Walking through nanobody candidates against PqqD

The target is PqqD, a bacterial protein that takes part in making the redox cofactor PQQ; the sequence shown may be one domain of it. The binder is a nanobody, a single antibody domain that usually meets its target through three loops, CDR1, CDR2 and CDR3. Residues are numbered sequentially along each chain as shown.

Target sequence: MKNKTKTRKLSANYMDIVFIKNADIQWRVKENGIVEVDMVNKGFFNSIAQKFFHRPRVSHIALDKYGTTLWLALDGTATVNDVLEKMKEAFPEEQDKMLNRVVQFLTTLESWKFISR

Starting nanobody: QVQLVESGGGSVQAGGSLRLSCAASGQTSSIYQMGWFRQAPGKEREGVAALLTPGFMSYYADSVKGRFTVSLDNAKNTVYLQMNSLKPEDTALYYCAAGVGRDPITIREAAYAYWGQGTQVTVSA

In silico complex, binder last:
């Protein structure tokens, strides 16, 4: 009997990942249907006063129509493949580039800790 | 090696619109984000807008939010800044910039390695 390892199909494992929005990330759907996400800039605090009285700088990041659709598809149960299929359905004229776009966006969101696996 | 060339500057009355263009050439696949900056006479250069490639995120300075829109045409390797409802205080030399590091989207100059020559925007009362 052999024990399975985690290294046998990395690319196949990626499409099965369910990414979860980080609960600490504040976001909203604007009136025009676009998602806006708050990014908190975590600078070094050089003094105790800065830690207690400093309001964090918050960048209000606007997602475009692709980012909005992808962000809203992350419902806590959708796999990467599910997100890809939703993106292809939403943007049928751009299907041939959608896999790369989805992977780049998810990779970026994960690196910035907007989402996690 | 990335080269950036701005165009589309000019003079316009307050309330008017202009669209700036920034054509990128060279190793454009290395670009992670594009930014627009401006410098008014006697003032320090300030960030205006940023766009993450391939263009799914944007960020704006508070002073231009709702009036300016940054966009990307990947096929032409060109970034645009649509400026609406222009005010005299928008008068400045506008620069396009490109960042190649994987910094979060920002309008801080330190994230940008390549810069254009600038294009003048003048807004008269």
């Amino acid at each position: 009997m052999k024990n399975k390892t985690k290294t046998r199909k990395l690319s196949a494992n990626y499409m099965d990942i369910v990414f979860i929005k980080n609960a600490d990330i504040q976001w909203r759907v604007k009136e025009n249907g676009i998602v806006e996400v708050d990014m908190v800039n975590k600078g070094f605090f050089n003094s105790i006063a800065q830690k207690f009285f400093h309001r964090p700088r918050v960048s209000h990041i606007a997602l475009d129509k692709y980012g909005t659709t992808l962000w809203l598809a992350l419902d806590g149960t959708a796999t990467v493949n599910d997100v890809l299929e939703k993106m292809k359905e939403a943007f049928p004229e751009e299907q041939d580039k959608m896999l790369n776009r989805v992977v780049q966006f998810l990779t970026t969101l994960e690196s910035w800790k907007f989402i996690s696996r | 090696q990335v080269q950036l060339v701005e165009s589309g500057g000019g003079s316009v009355q307050a309330g008017g619109s202009l669209r700036l263009s920034c054509a990128a050439s060279g190793q454009t696949s290395s670009i992670y984000q594009m930014g627009w900056f401006r410098q008014a006479p006697g003032k320090e250069r300030e960030g205006v807008a940023a766009l993450l490639t391939p263009g799914f995120m944007s960020y704006y300075a508070d002073s231009v939010k709702g009036r300016f829109t940054v966009s990307l045409d990947n096929a032409k390797n060109t970034v645009y800044l649509q400026m609406n409802s222009l005010k005299p205080e928008d008068t400045a030399l506008y620069y396009c910039a490109a960042g190649v590091g994987r910094d979060p989207i920002t309008i801080r100059e330190a994230a940008y390695a390549y810069w254009g020559q600038g294009t003048q925007v003048t807004v008269s009362a």

The structures here are models, and every verdict on binding is likewise computed from them, not measured in a laboratory.

The site on the target combines a strand, running from Ser59 to Leu63, with nearby helices and loops. Much of it is greasy: Met39, Ile61, Leu63, Phe105, Trp112 and Phe114. Charge sits close by, at Asp64 and Arg101. In the starting model, the nanobody's CDR2 lay along the strand, with the backbones of Phe56 and Ser58 hydrogen-bonded to those of the target's Asp64 and Ala62. Binder Met57 reached into the greasy patch, while Tyr32 from CDR1, Leu52 from CDR2, and Pro104 and Ile105 from CDR3 gathered around the target's Trp112.

1. The first candidate carried Ser58Thr/Tyr59Pro, two neighboring edits in CDR2. Together they were predicted to weaken binding, so the starting design remained the running best. Ser58 had paired its backbone with that of the target's Ala62, and Thr58 had no lasting contact in the new model. Tyr59 had rested against Ser59, His60 and Ile61 of the target, whereas Pro59 only grazed His60. The whole pose also shifted, and binder Tyr32 lost Trp112. Proline offers far less surface than tyrosine, which may have contributed, but the two edits cannot be separated.

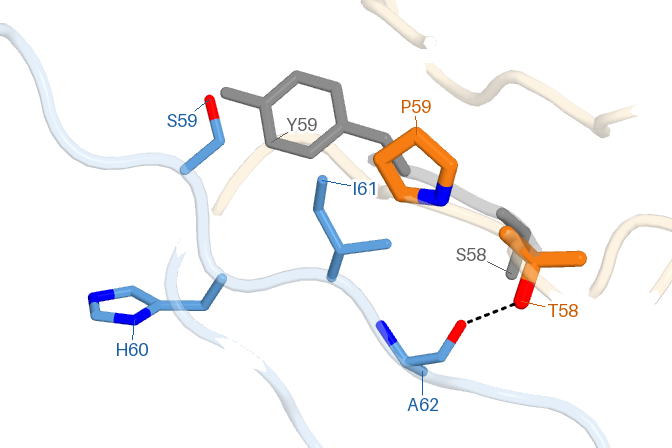
Close-up of Tyr59Pro and Ser58Thr near target residues Ser59, His60, Ile61 and Ala62, with the old side chains in gray, the new ones in orange and the target's residues in blue. In every panel, a dashed line is a polar contact in that particular model; the text follows the consensus of the predictions, so the two can differ.

2. The next candidate made a single edit, Pro54Phe, at a CDR2 position facing one of the target's helices. It was predicted to strengthen binding and became the running best. Pro54 had scarcely met Gln104. Phe54 lay against Gln104, Phe105 and Thr108, and the backbone of neighboring Phe56 gained a further hydrogen bond to Asp64. A likely reason is that the large aromatic ring covered helix surface that proline had left open, with Phe105 as a greasy partner.

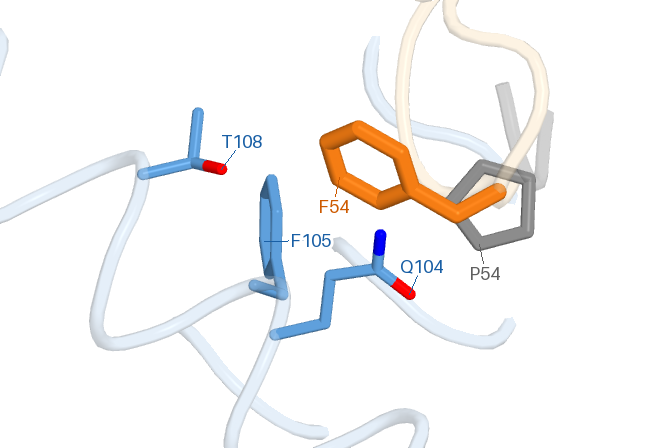
Close-up of Pro54Phe beside target residues Gln104, Phe105 and Thr108.

3. Phe56Trp/Tyr59Ile came next, again both in CDR2. The pair was predicted to strengthen binding over the running best, and both edits were carried forward. Phe56 had been held by its backbone to Asp64, with its ring against Tyr66, Gly67, Arg101 and Phe105. Trp56 kept all of this and added Leu70 and Met87. Ile59 touched only Ser59, fewer residues than Tyr59 had. Elsewhere, binder Lys65 formed a salt bridge with the target's Glu36 but also came near Lys30, a like charge. The larger ring at 56 may have helped, though the pairing leaves the credit undivided.

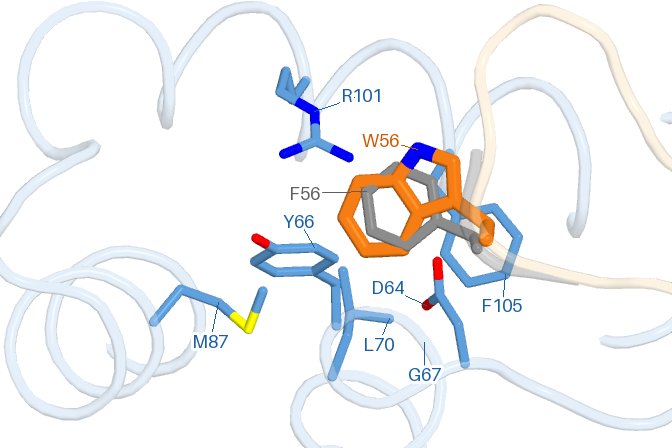
Close-up of Phe56Trp among target residues Asp64, Tyr66, Gly67, Leu70, Met87, Arg101 and Phe105.

4. Tyr32Arg/Phe54His changed CDR1 and CDR2 at once. This candidate was predicted to weaken binding, and the running best stood. Tyr32 had rested on Trp112, but Arg32 found no stable partner on the target. Phe54 had covered Gln104 and Thr108, and His54 kept only Gln104. Trp56 also rearranged, gaining contact with Asp64 and Met98 while losing Leu70 and one of its backbone hydrogen bonds to Asp64. Both edits replaced a largely hydrophobic ring with a more polar side chain, a plausible shared drawback on this greasy surface.

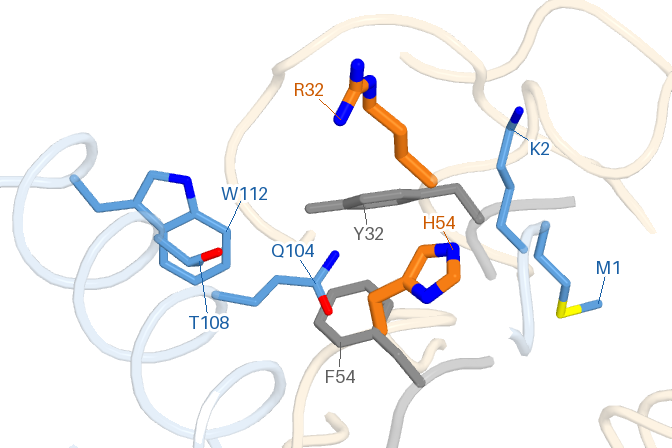
Close-up of Phe54His and Tyr32Arg with target residues Met1, Lys2, Gln104, Thr108 and Trp112.

5. Ile59Arg was tried alone, at the CDR2 position beside the target's Ser59. The computed verdict was weaker binding, and Ile59 stayed. On paper the local contacts improved: Ile59 had simply leaned on Ser59, while Arg59 did the same and added a hydrogen bond to it. Trp56 shifted a little, exchanging Leu70 for Asp64 and Met98. The contacts do not explain the result, a reminder that one more hydrogen bond does not guarantee a better prediction.

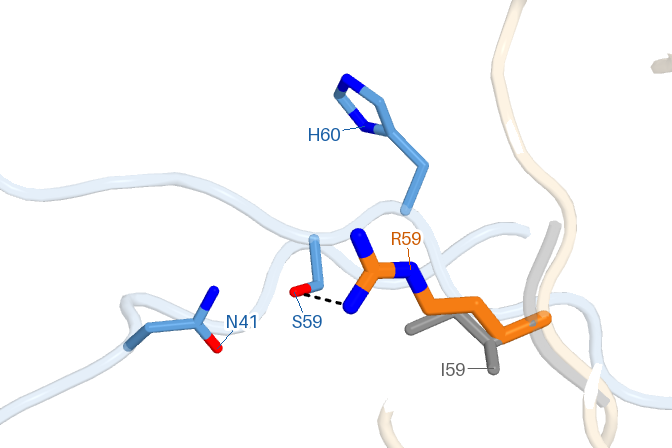
Close-up of Ile59Arg near target residues Asn41, Ser59 and His60.

6. The following candidate joined Ser58His in CDR2 to Pro104Leu in CDR3. Binding was predicted to weaken, and neither edit was kept. His58 preserved the backbone pairing with Ala62. Leu104 held on to Met39 and Trp112, as Pro104 had, and even added Phe114. The visible cost lay elsewhere: Trp56 lost its contact with Leu70 and one backbone hydrogen bond to Asp64, though it gained contact with Asp64 and Met98. That lost hydrogen bond may be part of the reason, but the model does not show which edit caused it.

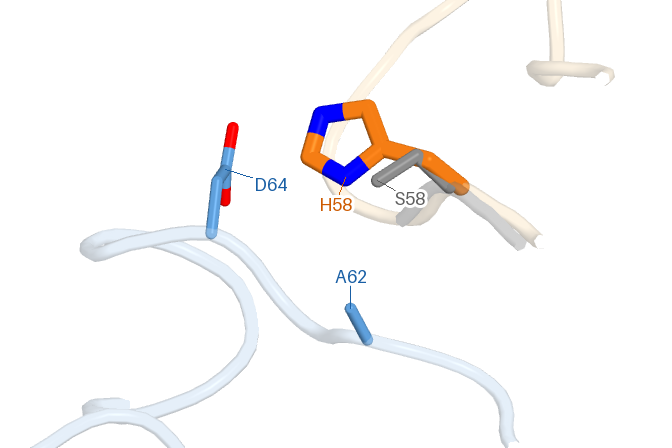
Close-up of Ser58His near target residues Ala62 and Asp64.

7. Tyr32Phe/Trp56Phe edited CDR1 and CDR2, the second edit restoring the residue that position 56 had at the start. The pair was predicted to strengthen binding and became the running best. Tyr32 had rested on Trp112 alone; Phe32 reached Thr108 as well. Phe56 gave up Leu70 and Met87 but retained both backbone hydrogen bonds to Asp64 and its contacts with Tyr66, Gly67, Arg101 and Phe105. Around them, Phe54 regained Phe105, Met57 touched Phe114, and the backbone of Arg102 hydrogen-bonded to Trp112. Lys65 left both Glu36 and Lys30. Losing tyrosine's polar hydroxyl may have suited the surface near Trp112, but the two edits were not tested apart.

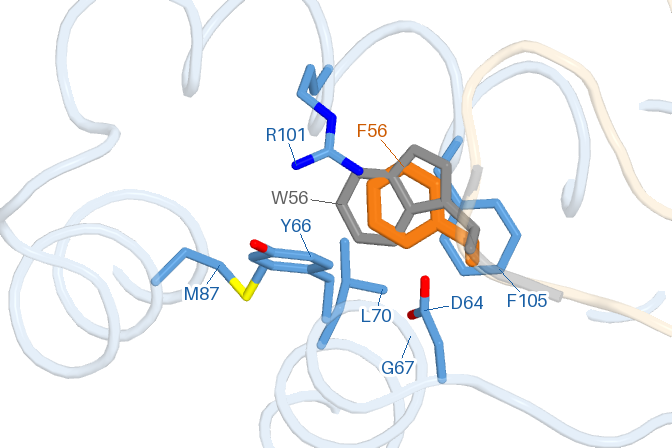
Close-up of Trp56Phe among target residues Asp64, Tyr66, Gly67, Leu70, Met87, Arg101 and Phe105.

8. Phe56Pro then tested position 56 on its own. It was predicted to weaken binding by a large margin, so Phe56 remained. Pro56 kept the backbone pairing with Asp64 but lost the second hydrogen bond there, along with Tyr66, Gly67 and Arg101; only Phe105 still lay against it. Phe54 also lost Phe105, and Met57 lost Phe114. Proline's small, non-aromatic ring probably could not cover the surface that phenylalanine had.

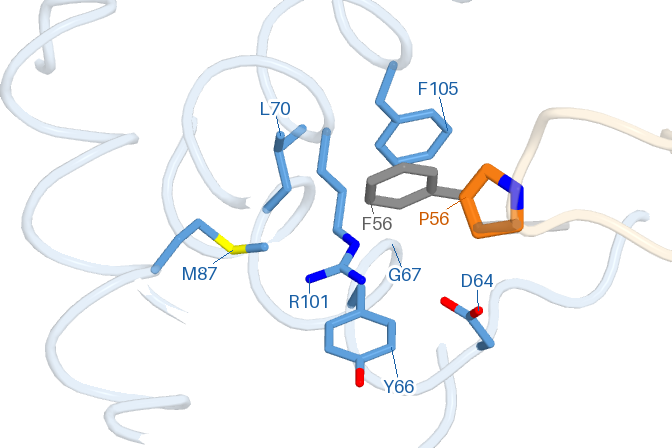
Close-up of Phe56Pro among target residues Asp64, Tyr66, Gly67, Leu70, Met87, Arg101 and Phe105.

9. Phe54Leu/Ile105Tyr paired an edit in CDR2 with one in CDR3. The candidate was predicted to bind far more weakly than the running best, which did not change. Leu54 kept Gln104 but lost Phe105 and Thr108. Tyr105 turned from Ile61 and Trp112, the partners of Ile105, to Met39 and Asn41. Phe32 came away from Trp112, and Phe56 lost a backbone hydrogen bond to Asp64. Leucine is smaller than phenylalanine and has no aromatic ring, which may account for the thinner contact at 54; how much each edit cost is unknown.

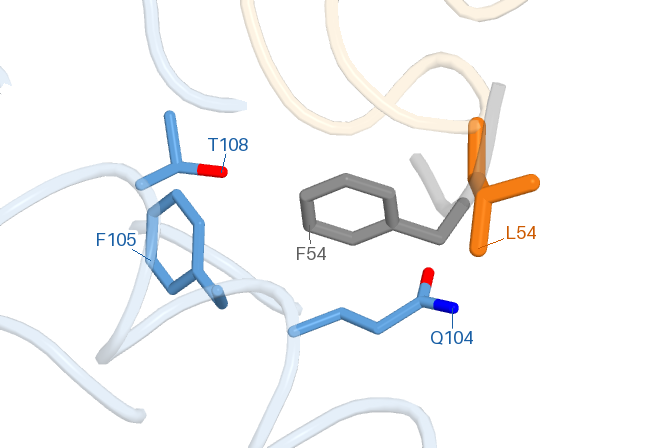
Close-up of Phe54Leu beside target residues Gln104, Phe105 and Thr108.

10. Phe32Leu/Asp103Ser changed CDR1 and CDR3. This pair, too, was predicted to weaken binding, and the running best held. Phe32 had covered Thr108 and Trp112, while Leu32 had no lasting contact with the target. Position 103 changed little, since aspartate and serine alike only brushed Trp112. Phe54 lost Phe105 as well. The clearest local loss was at 32, where leucine, though hydrophobic, lacks the flat aromatic face that may suit Trp112.

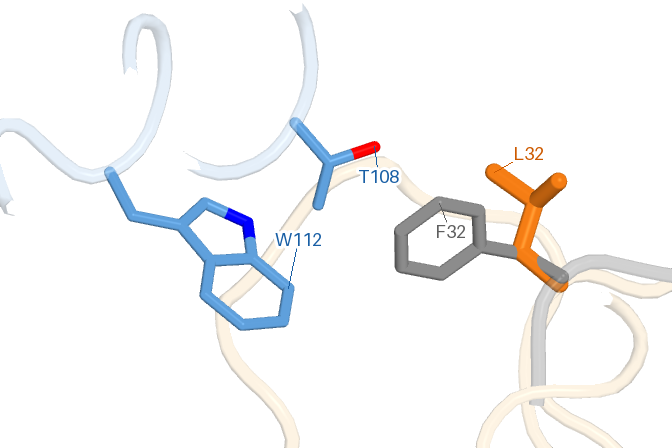
Close-up of Phe32Leu near target residues Thr108 and Trp112.

11. Gly55His/Pro104Glu was the next pair, one edit in CDR2 and one in CDR3. Binding was predicted to weaken, and both original residues stayed. His55 made only passing contact with Asp64, Tyr66 and Arg101, much as Gly55 had with Asp64 and Arg101. Glu104 kept Met39 but lost Trp112, and Leu52 lost Trp112 too. A new hydrogen bond from binder Asn74 to Arg101 did not rescue the prediction. Placing a negative charge against a greasy patch is a reasonable suspect, though Gly55His may also have contributed.

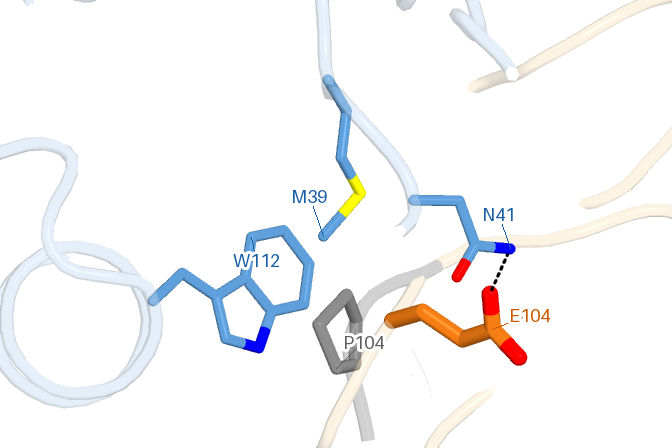
Close-up of Pro104Glu near target residues Met39, Asn41 and Trp112.

12. Phe56Ser returned to position 56 as a single edit. It was predicted to weaken binding greatly, and Phe56 was retained. Ser56 still paired its backbone with Asp64, but the other hydrogen bond disappeared, as did every side-chain contact with Tyr66, Gly67, Arg101 and Phe105. Met57 exchanged Phe114 for Leu109. Serine is small and polar, so it probably left this pocket of contacts largely empty.

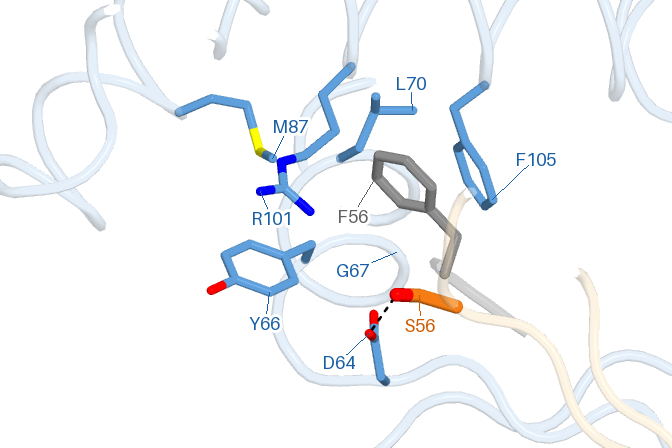
Close-up of Phe56Ser among target residues Asp64, Tyr66, Gly67, Leu70, Met87, Arg101 and Phe105.

13. Gly55Ala/Pro104Leu brought leucine back to position 104, now with a small edit in CDR2. The prediction was for much weaker binding, and the running best was unchanged. Ala55 grazed Asp64 and Arg101 just as Gly55 had. Leu104 kept Met39 but lost Trp112, and Met57 lost Phe114, while Phe56 gained Met87. These modest changes do not fully explain so large a drop, nor do they show which edit mattered more.

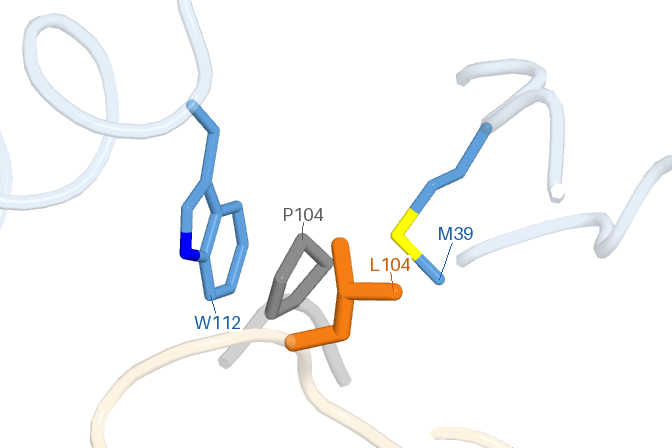
Close-up of Pro104Leu near target residues Met39 and Trp112.

14. Phe56Lys placed a long, charged side chain at position 56, with no other edit. It was predicted to weaken binding severely, and Phe56 stayed once more. Lys56 kept the backbone pairing with Asp64 and a contact with Tyr66, but lost the second hydrogen bond, Gly67, Arg101 and Phe105. Its positive charge was probably unwelcome near the target's Arg101.

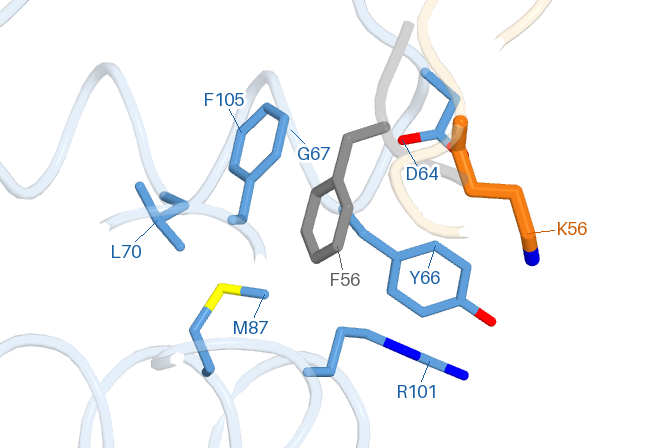
Close-up of Phe56Lys among target residues Asp64, Tyr66, Gly67, Leu70, Met87, Arg101 and Phe105.

15. Phe54Lys/Ile59Val edited two CDR2 positions. The pair was predicted to weaken binding, and neither edit was adopted. Lys54 merely brushed Gln104, where Phe54 had also covered Phe105 and Thr108. Val59 settled against Ile61, while Ile59 had only skimmed Ser59 and His60. Lys65 regained its salt bridge with Glu36, but Met57 lost Phe114. A charged lysine is a poor match for Phe105, which may explain the thinner contact at 54, though the share due to Ile59Val is unknown.

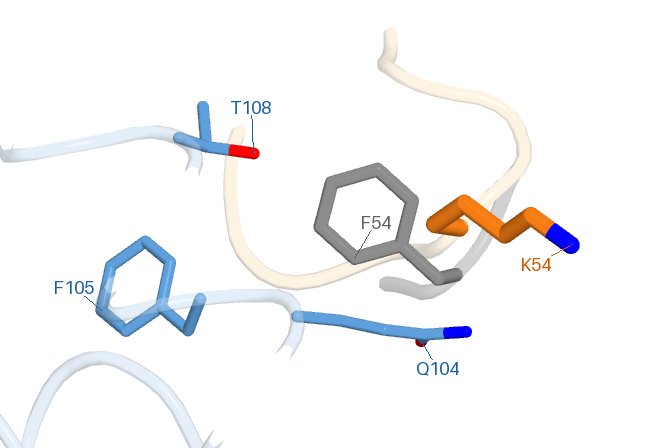
Close-up of Phe54Lys beside target residues Gln104, Phe105 and Thr108.

The overall best was therefore the candidate from the seventh trial. It differs from the start by Tyr32Phe, Pro54Phe and Tyr59Ile, and is predicted to bind far more strongly. Its modelled interface is a confident one, but whether it truly binds remains unknown.

Final nanobody: QVQLVESGGGSVQAGGSLRLSCAASGQTSSIFQMGWFRQAPGKEREGVAALLTFGFMSIYADSVKGRFTVSLDNAKNTVYLQMNSLKPEDTALYYCAAGVGRDPITIREAAYAYWGQGTQVTVSA

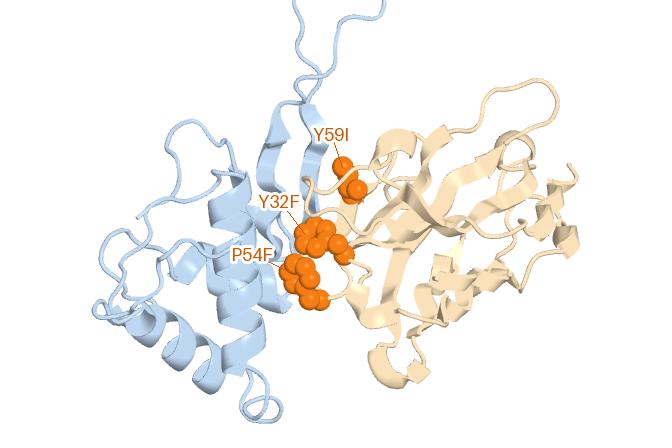
The whole final complex, with the target in pale blue, the binder in pale orange and the side chains that differ from the start as orange spheres.

What this target wants from a binder, as far as the predictions go, is a CDR2 that lies along its strand and presents aromatic rings to the neighboring helices. Position 56 carries the clearest lesson. The predictions favor a large aromatic there, against Tyr66, Gly67, Arg101 and Phe105, with the backbone bonded to Asp64. Proline, serine and lysine each failed badly as single edits, even though each kept the backbone pairing. Phenylalanine and tryptophan both appeared in improved candidates, but always with a second edit, so they cannot be ranked.

At position 54, phenylalanine is favored over proline by a clean single edit, covering Gln104, Phe105 and Thr108. Histidine, leucine and lysine all made thinner contact and came with weaker predictions, but each had a partner edit. At position 32, an aromatic beside Trp112 looks best, with phenylalanine perhaps ahead of tyrosine; arginine and leucine lost their hold there, again in paired trials.

Position 104 seems to prefer its original proline, near Met39 and Trp112, since leucine and glutamate appeared only in weakened pairs. Ile105, against Ile61 and Trp112, is also best left alone on present evidence. At position 59, isoleucine is a sensible choice and arginine is disfavored, despite its extra hydrogen bond. Leu52, Met57 and Ser58 support the interface too, through Trp112, the greasy patch and the backbone of Ala62. The first two were never edited, and Ser58 was changed only alongside other edits, so their value is inferred from contacts.

The things to avoid are small or charged side chains where a ring should cover the helices, and added positive charge near Arg101. The final model still places binder Arg108 close to the target's Arg57, a pairing of like charges that no candidate addressed.